The target is the DUF4189 domain-containing protein from Xanthomonas campestris, and the binder is a nanobody, with both chains numbered sequentially from the first residue shown.

Target sequence: MGNIQCIPDEPVAGSSESEPTKPLPDGEWIKTWGAIARASDNSVGATSGKPTKKDAEEEALRQCSTGGGINCKVELAYQNQCVSLANSIGGSGSGGIATGGSVREAEERALSKCSGGNKSGCEIVYSKCSLPEFNKF

Starting nanobody: QVKLEESGGGLVQAGGSLRLSCAASGRTDSIAVTGWFRQTPGKERELVAAISWDGRSTHYADSVKGRFTISRDNAKSTVYLQMNSLKPEDTAVYYCAAVIFPDGEEYWGPGTQVTVSS

Both the structures and the changes in binding described here are outputs of a computational model; none of them was measured in an experiment.

Step 1 was D29R, a mutation in CDR1 of the nanobody. It was predicted to be severely damaging, so the starting design remained the parent. In the parent, D29 sat against the target's S102 and formed a salt bridge with the target's R104. With arginine there, the model could not settle on a reliable placement for the residue. The likely problem is charge: the mutation replaced an attractive pair with two positive side chains that would repel each other.

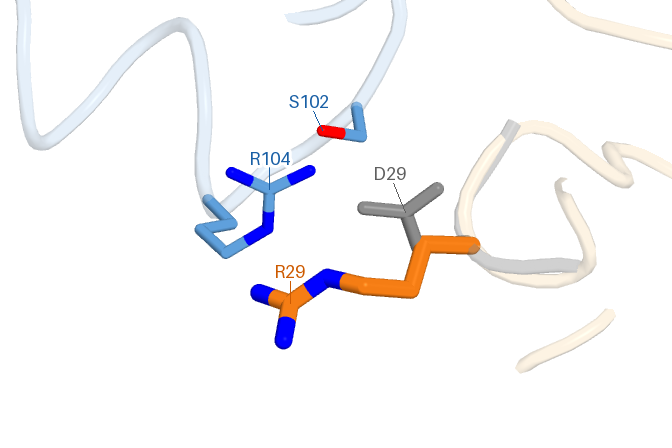
D29R, with the variant laid onto the earlier design's pose: the old side chain is gray, the new one orange, and the target's S102 and R104 blue. These views use one predicted model apiece and draw its polar contacts as dashes; the discussion ignores those that don't recur across predictions.

Step 2 turned to CDR3 with V99F. This variant was expected to be a far weaker binder than the parent, which stayed in place. V99 had packed against W29 and P132 of the target, a greasy patch that might seem to welcome a phenylalanine. Instead, the nanobody shifted in the model and F99 kept no lasting contact with the target. Framework residue R45 lost its backbone hydrogen bonds with L24 and D26, and F37 lost its packing on F134, while A50 and P102 picked up small contacts with W29 and Q81. The larger ring may simply have been too bulky for the space valine had filled.

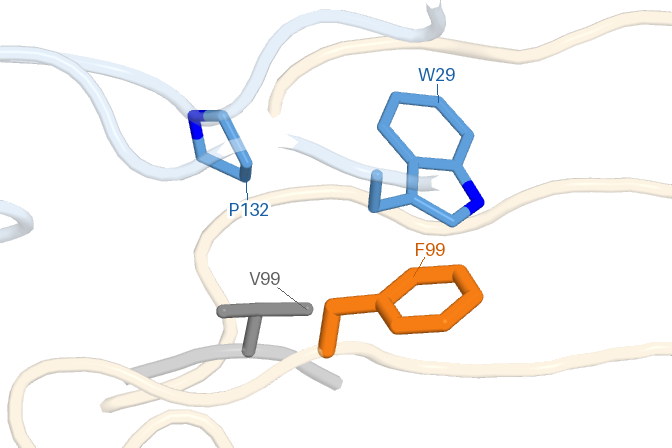
V99F, shown with the target's W29 and P132.

Step 3 was S52A, in CDR2. It was predicted to be tolerated, with binding about the same as the parent's, and it was not carried forward. The serine had rested against the target's L131, and the alanine did the same. Nothing in the parent's contacts showed the serine hydroxyl bonding to the target, so removing it probably cost little. P102 also gained a contact with Q81, without a clear effect on the prediction.

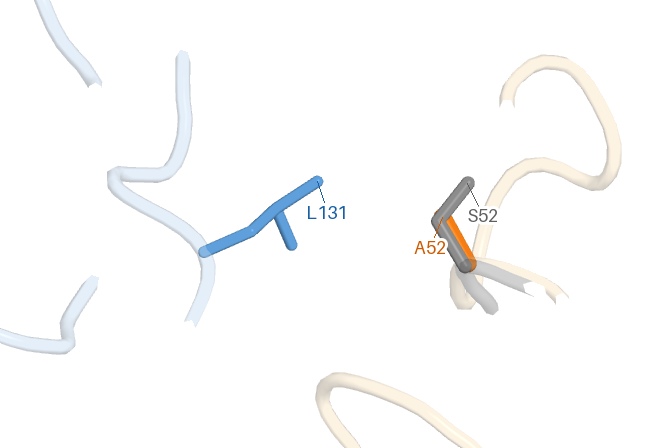
S52A, shown with the target's L131.

Step 4 was V33L, back in CDR1. The model expected a much weaker binder, and the parent was kept. This is a hard result to read from the contacts: V33 packed on the target's W29 and P132, and L33 packed on the same two residues. Leucine is larger than valine, so crowding is possible, but the contact list neither shows it nor otherwise explains the size of the drop.

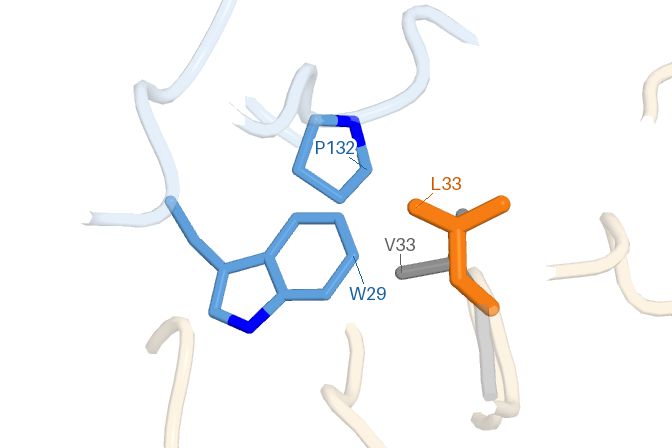
V33L, shown with the target's W29 and P132.

Step 5 was D103L, in CDR3. It was predicted to be highly damaging, and the parent did not change. D103 had made a hydrogen bond to the target's K31 through its backbone, not its side chain. With leucine, the residue had no dependable modelled position. The mutation removed a negative charge close to a positively charged lysine, which may have mattered, although the parent showed no salt bridge between them.

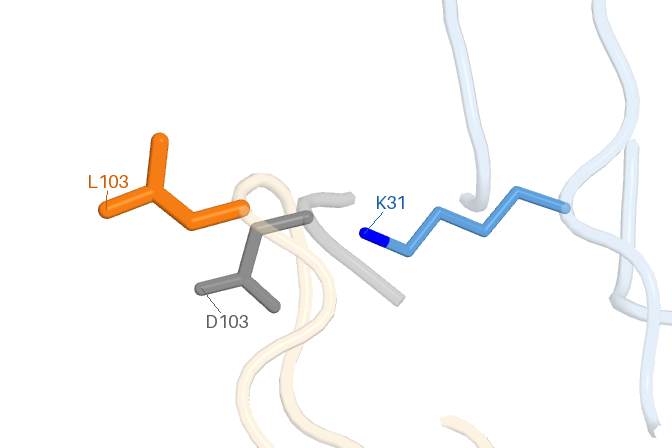
D103L, shown with the target's K31.

Step 6 returned to position 29 with D29N. This one, too, was expected to bind far more weakly than the parent, which was retained. Asparagine is nearly the same size as aspartate and still polar, but it is neutral. It could not replace the salt bridge to the target's R104, and the model again gave no trustworthy placement for the residue. The closeness in size suggests that the negative charge itself was important here.

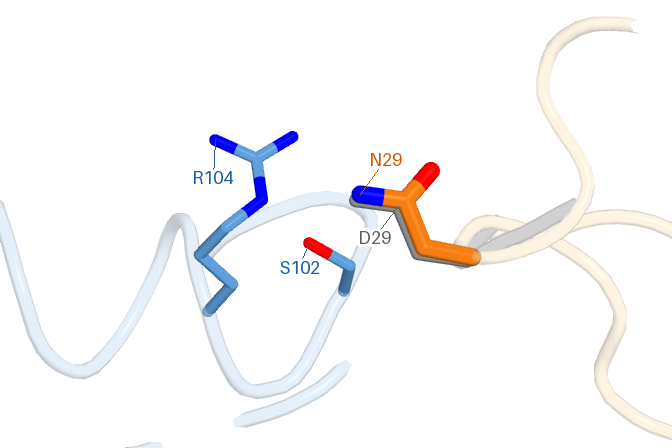
D29N, with the variant laid onto the earlier design's pose and the target's S102 and R104 drawn.

Step 7 tried D29Y at the same position. The prediction was once more a large loss of binding, leaving the parent as it was. Tyrosine offers a broad aromatic surface and a hydroxyl group, but no negative charge under ordinary conditions. As with arginine and asparagine, the salt bridge to R104 had no replacement and the new residue's position was uncertain. Extra surface did not appear to make up for the missing charge.

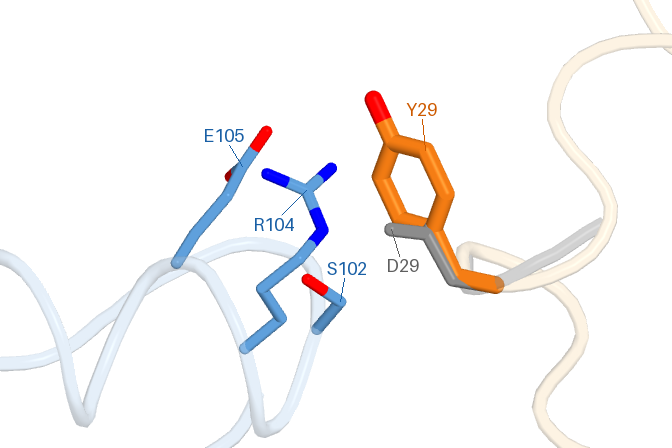
D29Y, with the variant laid onto the earlier design's pose and the target's S102, R104 and E105 drawn.

Step 8 was V33K, at the CDR1 position where leucine had been tried. It was predicted to be advantageous, and the design carrying K33 became the new parent. Valine had offered only packing on the target's W29 and P132. Lysine still packed on W29, and also on L131, while its side chain formed a hydrogen bond to the backbone of P132 and a salt bridge with E133. A plausible reason for the gain is that lysine's long side chain could use the nearby greasy surface and still bring a positive charge to the target's acidic E133.

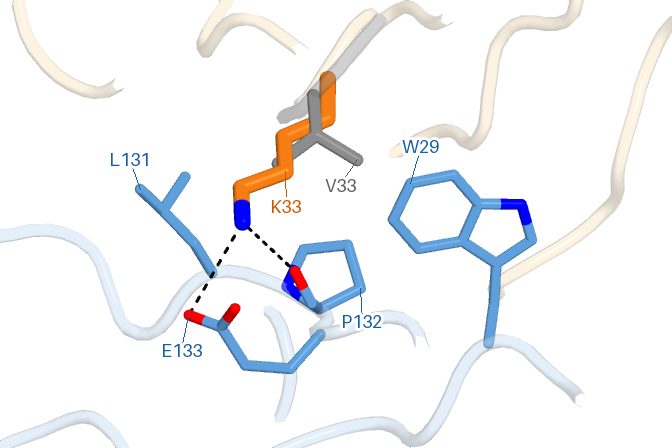
V33K, shown with the target's W29, L131, P132 and E133.

Step 9 tested V99F again, now alongside K33. This time the mutation was predicted to be tolerated, about level with the parent, and V99 was kept. F99 now packed on the target's W29, K31 and P132, one residue more than valine had reached. Elsewhere, K33 gained packing on P132 and L47 a backbone hydrogen bond to D26, but R45 lost its contact with P23 and F101 its contact with L131. These gains and losses may roughly have cancelled out. The same mutation thus had a different predicted effect in a different parent.

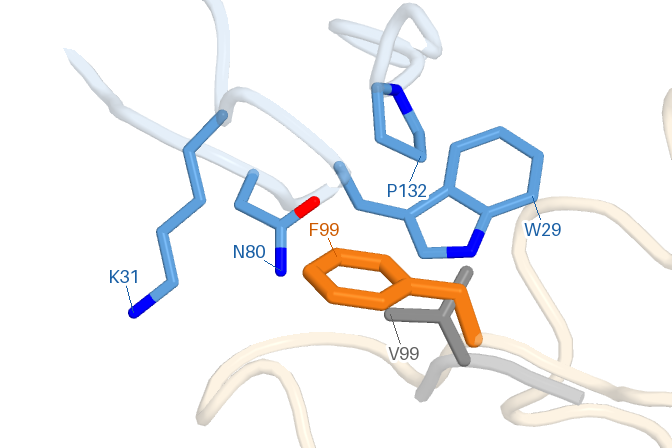
V99F in the design carrying K33, shown with the target's W29, K31, N80 and P132.

Step 10 was D29T. It was expected to be a far weaker binder, and the parent stood. D29 still held its salt bridge with the target's R104 in this parent. Threonine is small and polar but uncharged, and it ended up without a reliable modelled position. The loss of the negative charge is again the simplest explanation, and it fits all four replacements tried at this position.

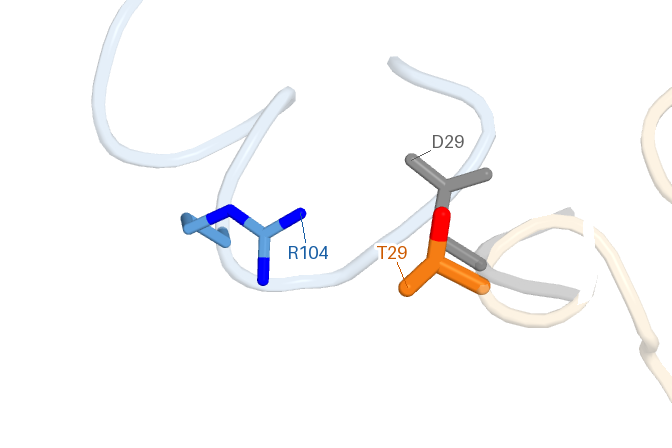
D29T, with the variant laid onto the earlier design's pose and the target's R104 drawn.

Step 11 was A32L, next door in CDR1. The model rated it severely damaging, so A32 stayed. The alanine had made a small contact with the target's P132. Leucine is greasy as well, but considerably larger, and the model could not place it with confidence. A likely reading is that this spot has little room to spare.

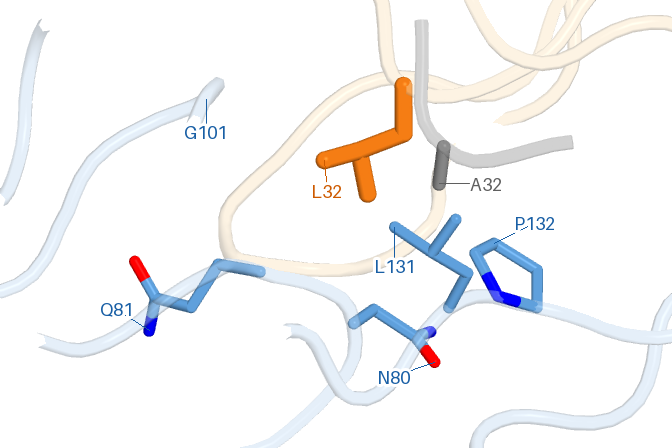
A32L, shown with the target's N80, Q81, G101, L131 and P132.

Step 12 put a longer, more flexible side chain in the same place: A32M. It too was predicted to bind far more weakly, and the parent was unchanged. Here the contacts seem to point the other way, since M32 packed on N80, Q81, L131 and P132 of the target, where alanine had touched only P132. But the nanobody shifted to accommodate it. K33 exchanged its packing on L131 for packing on P132, and F101 lost N80 and C82 while gaining G100. The bulk of methionine may have bought local contacts at the expense of the surrounding fit.

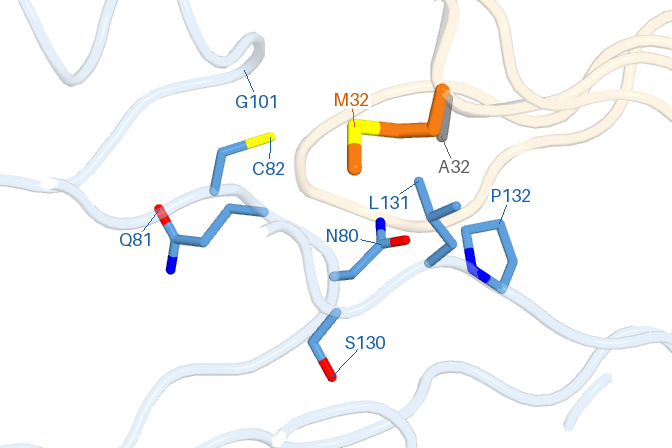
A32M, with the old binder laid onto the new pose and the target's N80, Q81, C82, G101, S130, L131 and P132 drawn.

Step 13 was R56I, in CDR2. It was predicted to be advantageous, and I56 joined K33 in the new parent. Neither the arginine nor the isoleucine made a steady contact with the target. The one recorded change was elsewhere, where L47 gained a backbone hydrogen bond to the target's D26. That may have helped, but the contacts do not really explain why this mutation was favored.

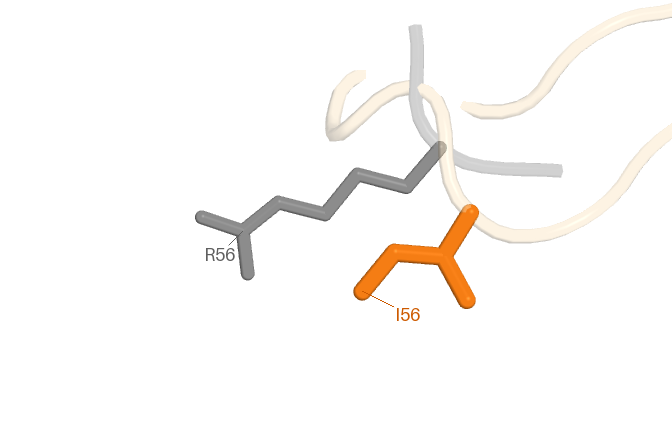
R56I, with no target residue close enough to be drawn.

Step 14 was F101L, in CDR3. The variant was expected to be a weaker binder, and the parent was kept. F101 had packed on a wide group of target residues: N80, Q81, C82, G101, C129 and L131. Leucine kept only N80, Q81 and G101. The pose also moved, costing S52 its contact with L131 and I100 its backbone hydrogen bond to N80. Leucine is greasy but smaller than phenylalanine and not aromatic, so it probably could not cover the same surface.

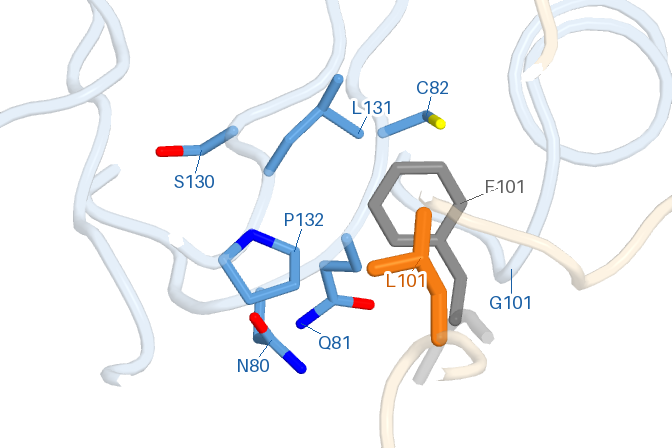
F101L, shown with the target's N80, Q81, C82, G101, S130, L131 and P132.

Step 15 was V99S. It was predicted to be strongly damaging, leaving the parent unaltered. V99 had packed on the target's W29 and P132, whereas the serine touched only W29. Serine is smaller and more polar than valine, which makes it a poorer partner for this greasy patch.

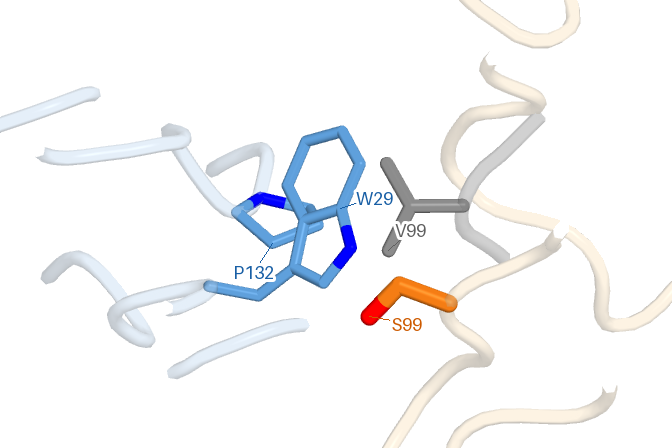
V99S, shown with the target's W29 and P132.

Step 16 was S30L, in CDR1. The model expected weaker binding, so S30 was retained. The serine had only grazed the target's G101, and leucine packed on it more fully. At the same time, L47 lost its backbone hydrogen bond to D26. That loss may have contributed, but the contacts give no firm reason why the added packing failed to help.

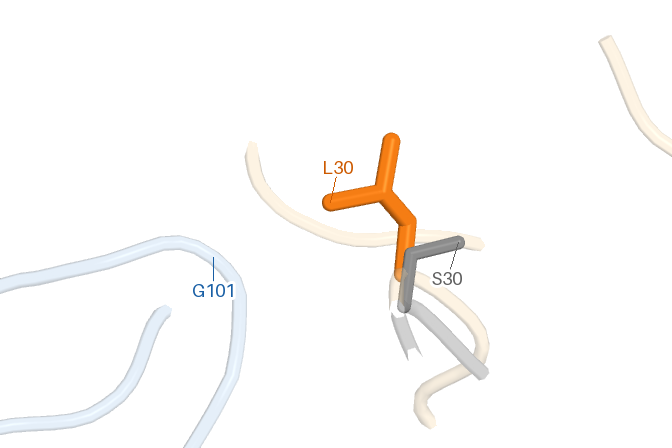
S30L, shown with the target's G101.

Step 17 was P102L, in CDR3. It was predicted to be advantageous, and L102 was carried forward. Proline had packed on the target's Q81 and made a backbone hydrogen bond to N80. Leucine kept the packing on Q81 and added G101, while the backbone at this position now made hydrogen bonds to both K31 and N80. S52 lost its contact with L131, apparently a small price. Leucine's larger, more flexible side chain may have allowed the broader contact.

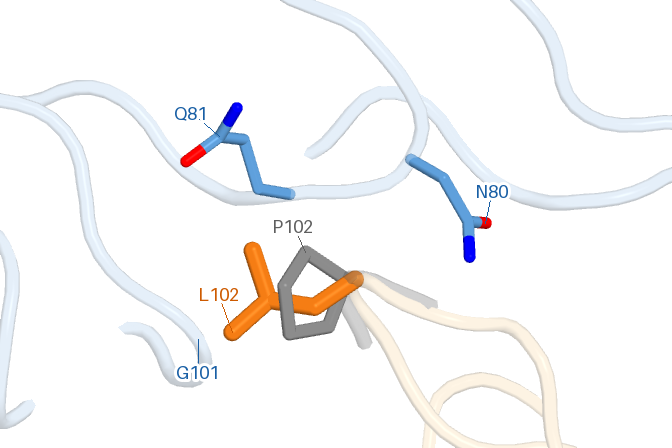
P102L, shown with the target's N80, Q81 and G101.

The best design overall was this one, carrying V33K, R56I and P102L. It was expected to be a far stronger binder than the starting nanobody.

Final nanobody: QVKLEESGGGLVQAGGSLRLSCAASGRTDSIAKTGWFRQTPGKERELVAAISWDGISTHYADSVKGRFTISRDNAKSTVYLQMNSLKPEDTAVYYCAAVIFLDGEEYWGPGTQVTVSS

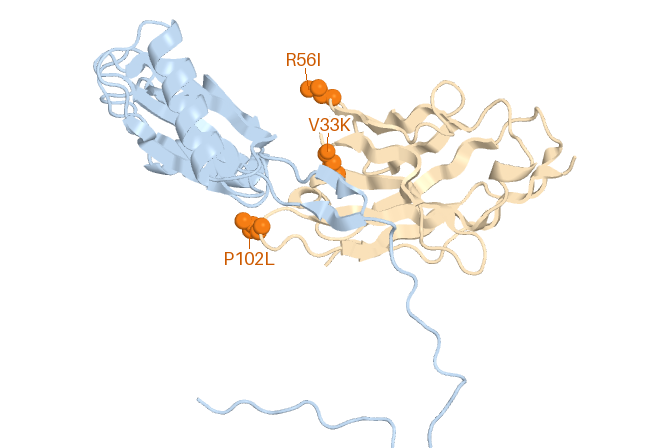
The whole final complex, with the target in pale blue, the binder in pale orange, and the side chains that differ from the start as orange spheres.

What does this target want from a binder? The predictions favor a negative charge at position 29, facing the target's R104; arginine, asparagine, tyrosine and threonine all fared badly there. At position 33 they favor lysine, which can reach E133 while packing on W29 and L131, whereas leucine was much less favorable than the original valine. Position 32 appears to need something small, since both leucine and methionine were heavily penalized.

In CDR3, position 101 favors a broad aromatic side chain over leucine, and position 102 favors leucine over proline. Position 99 suits a greasy side chain rather than serine. Phenylalanine is a doubtful choice there, predicted to be damaging in the starting design but tolerated once K33 was present. D103 is best left alone, though only leucine was tried and the reason remains unclear.

Around the edges, alanine was tolerated at position 52, leucine was unfavorable at position 30, and isoleucine was favored at position 56 without a clear contact to explain it. Framework residues such as F37, R45 and L47 also touch the target in the model, but were never mutated, so their importance is untested. The broader caution is that extra contacts alone were a poor guide: A32M and S30L both gained packing where they were made, yet were predicted to bind less well.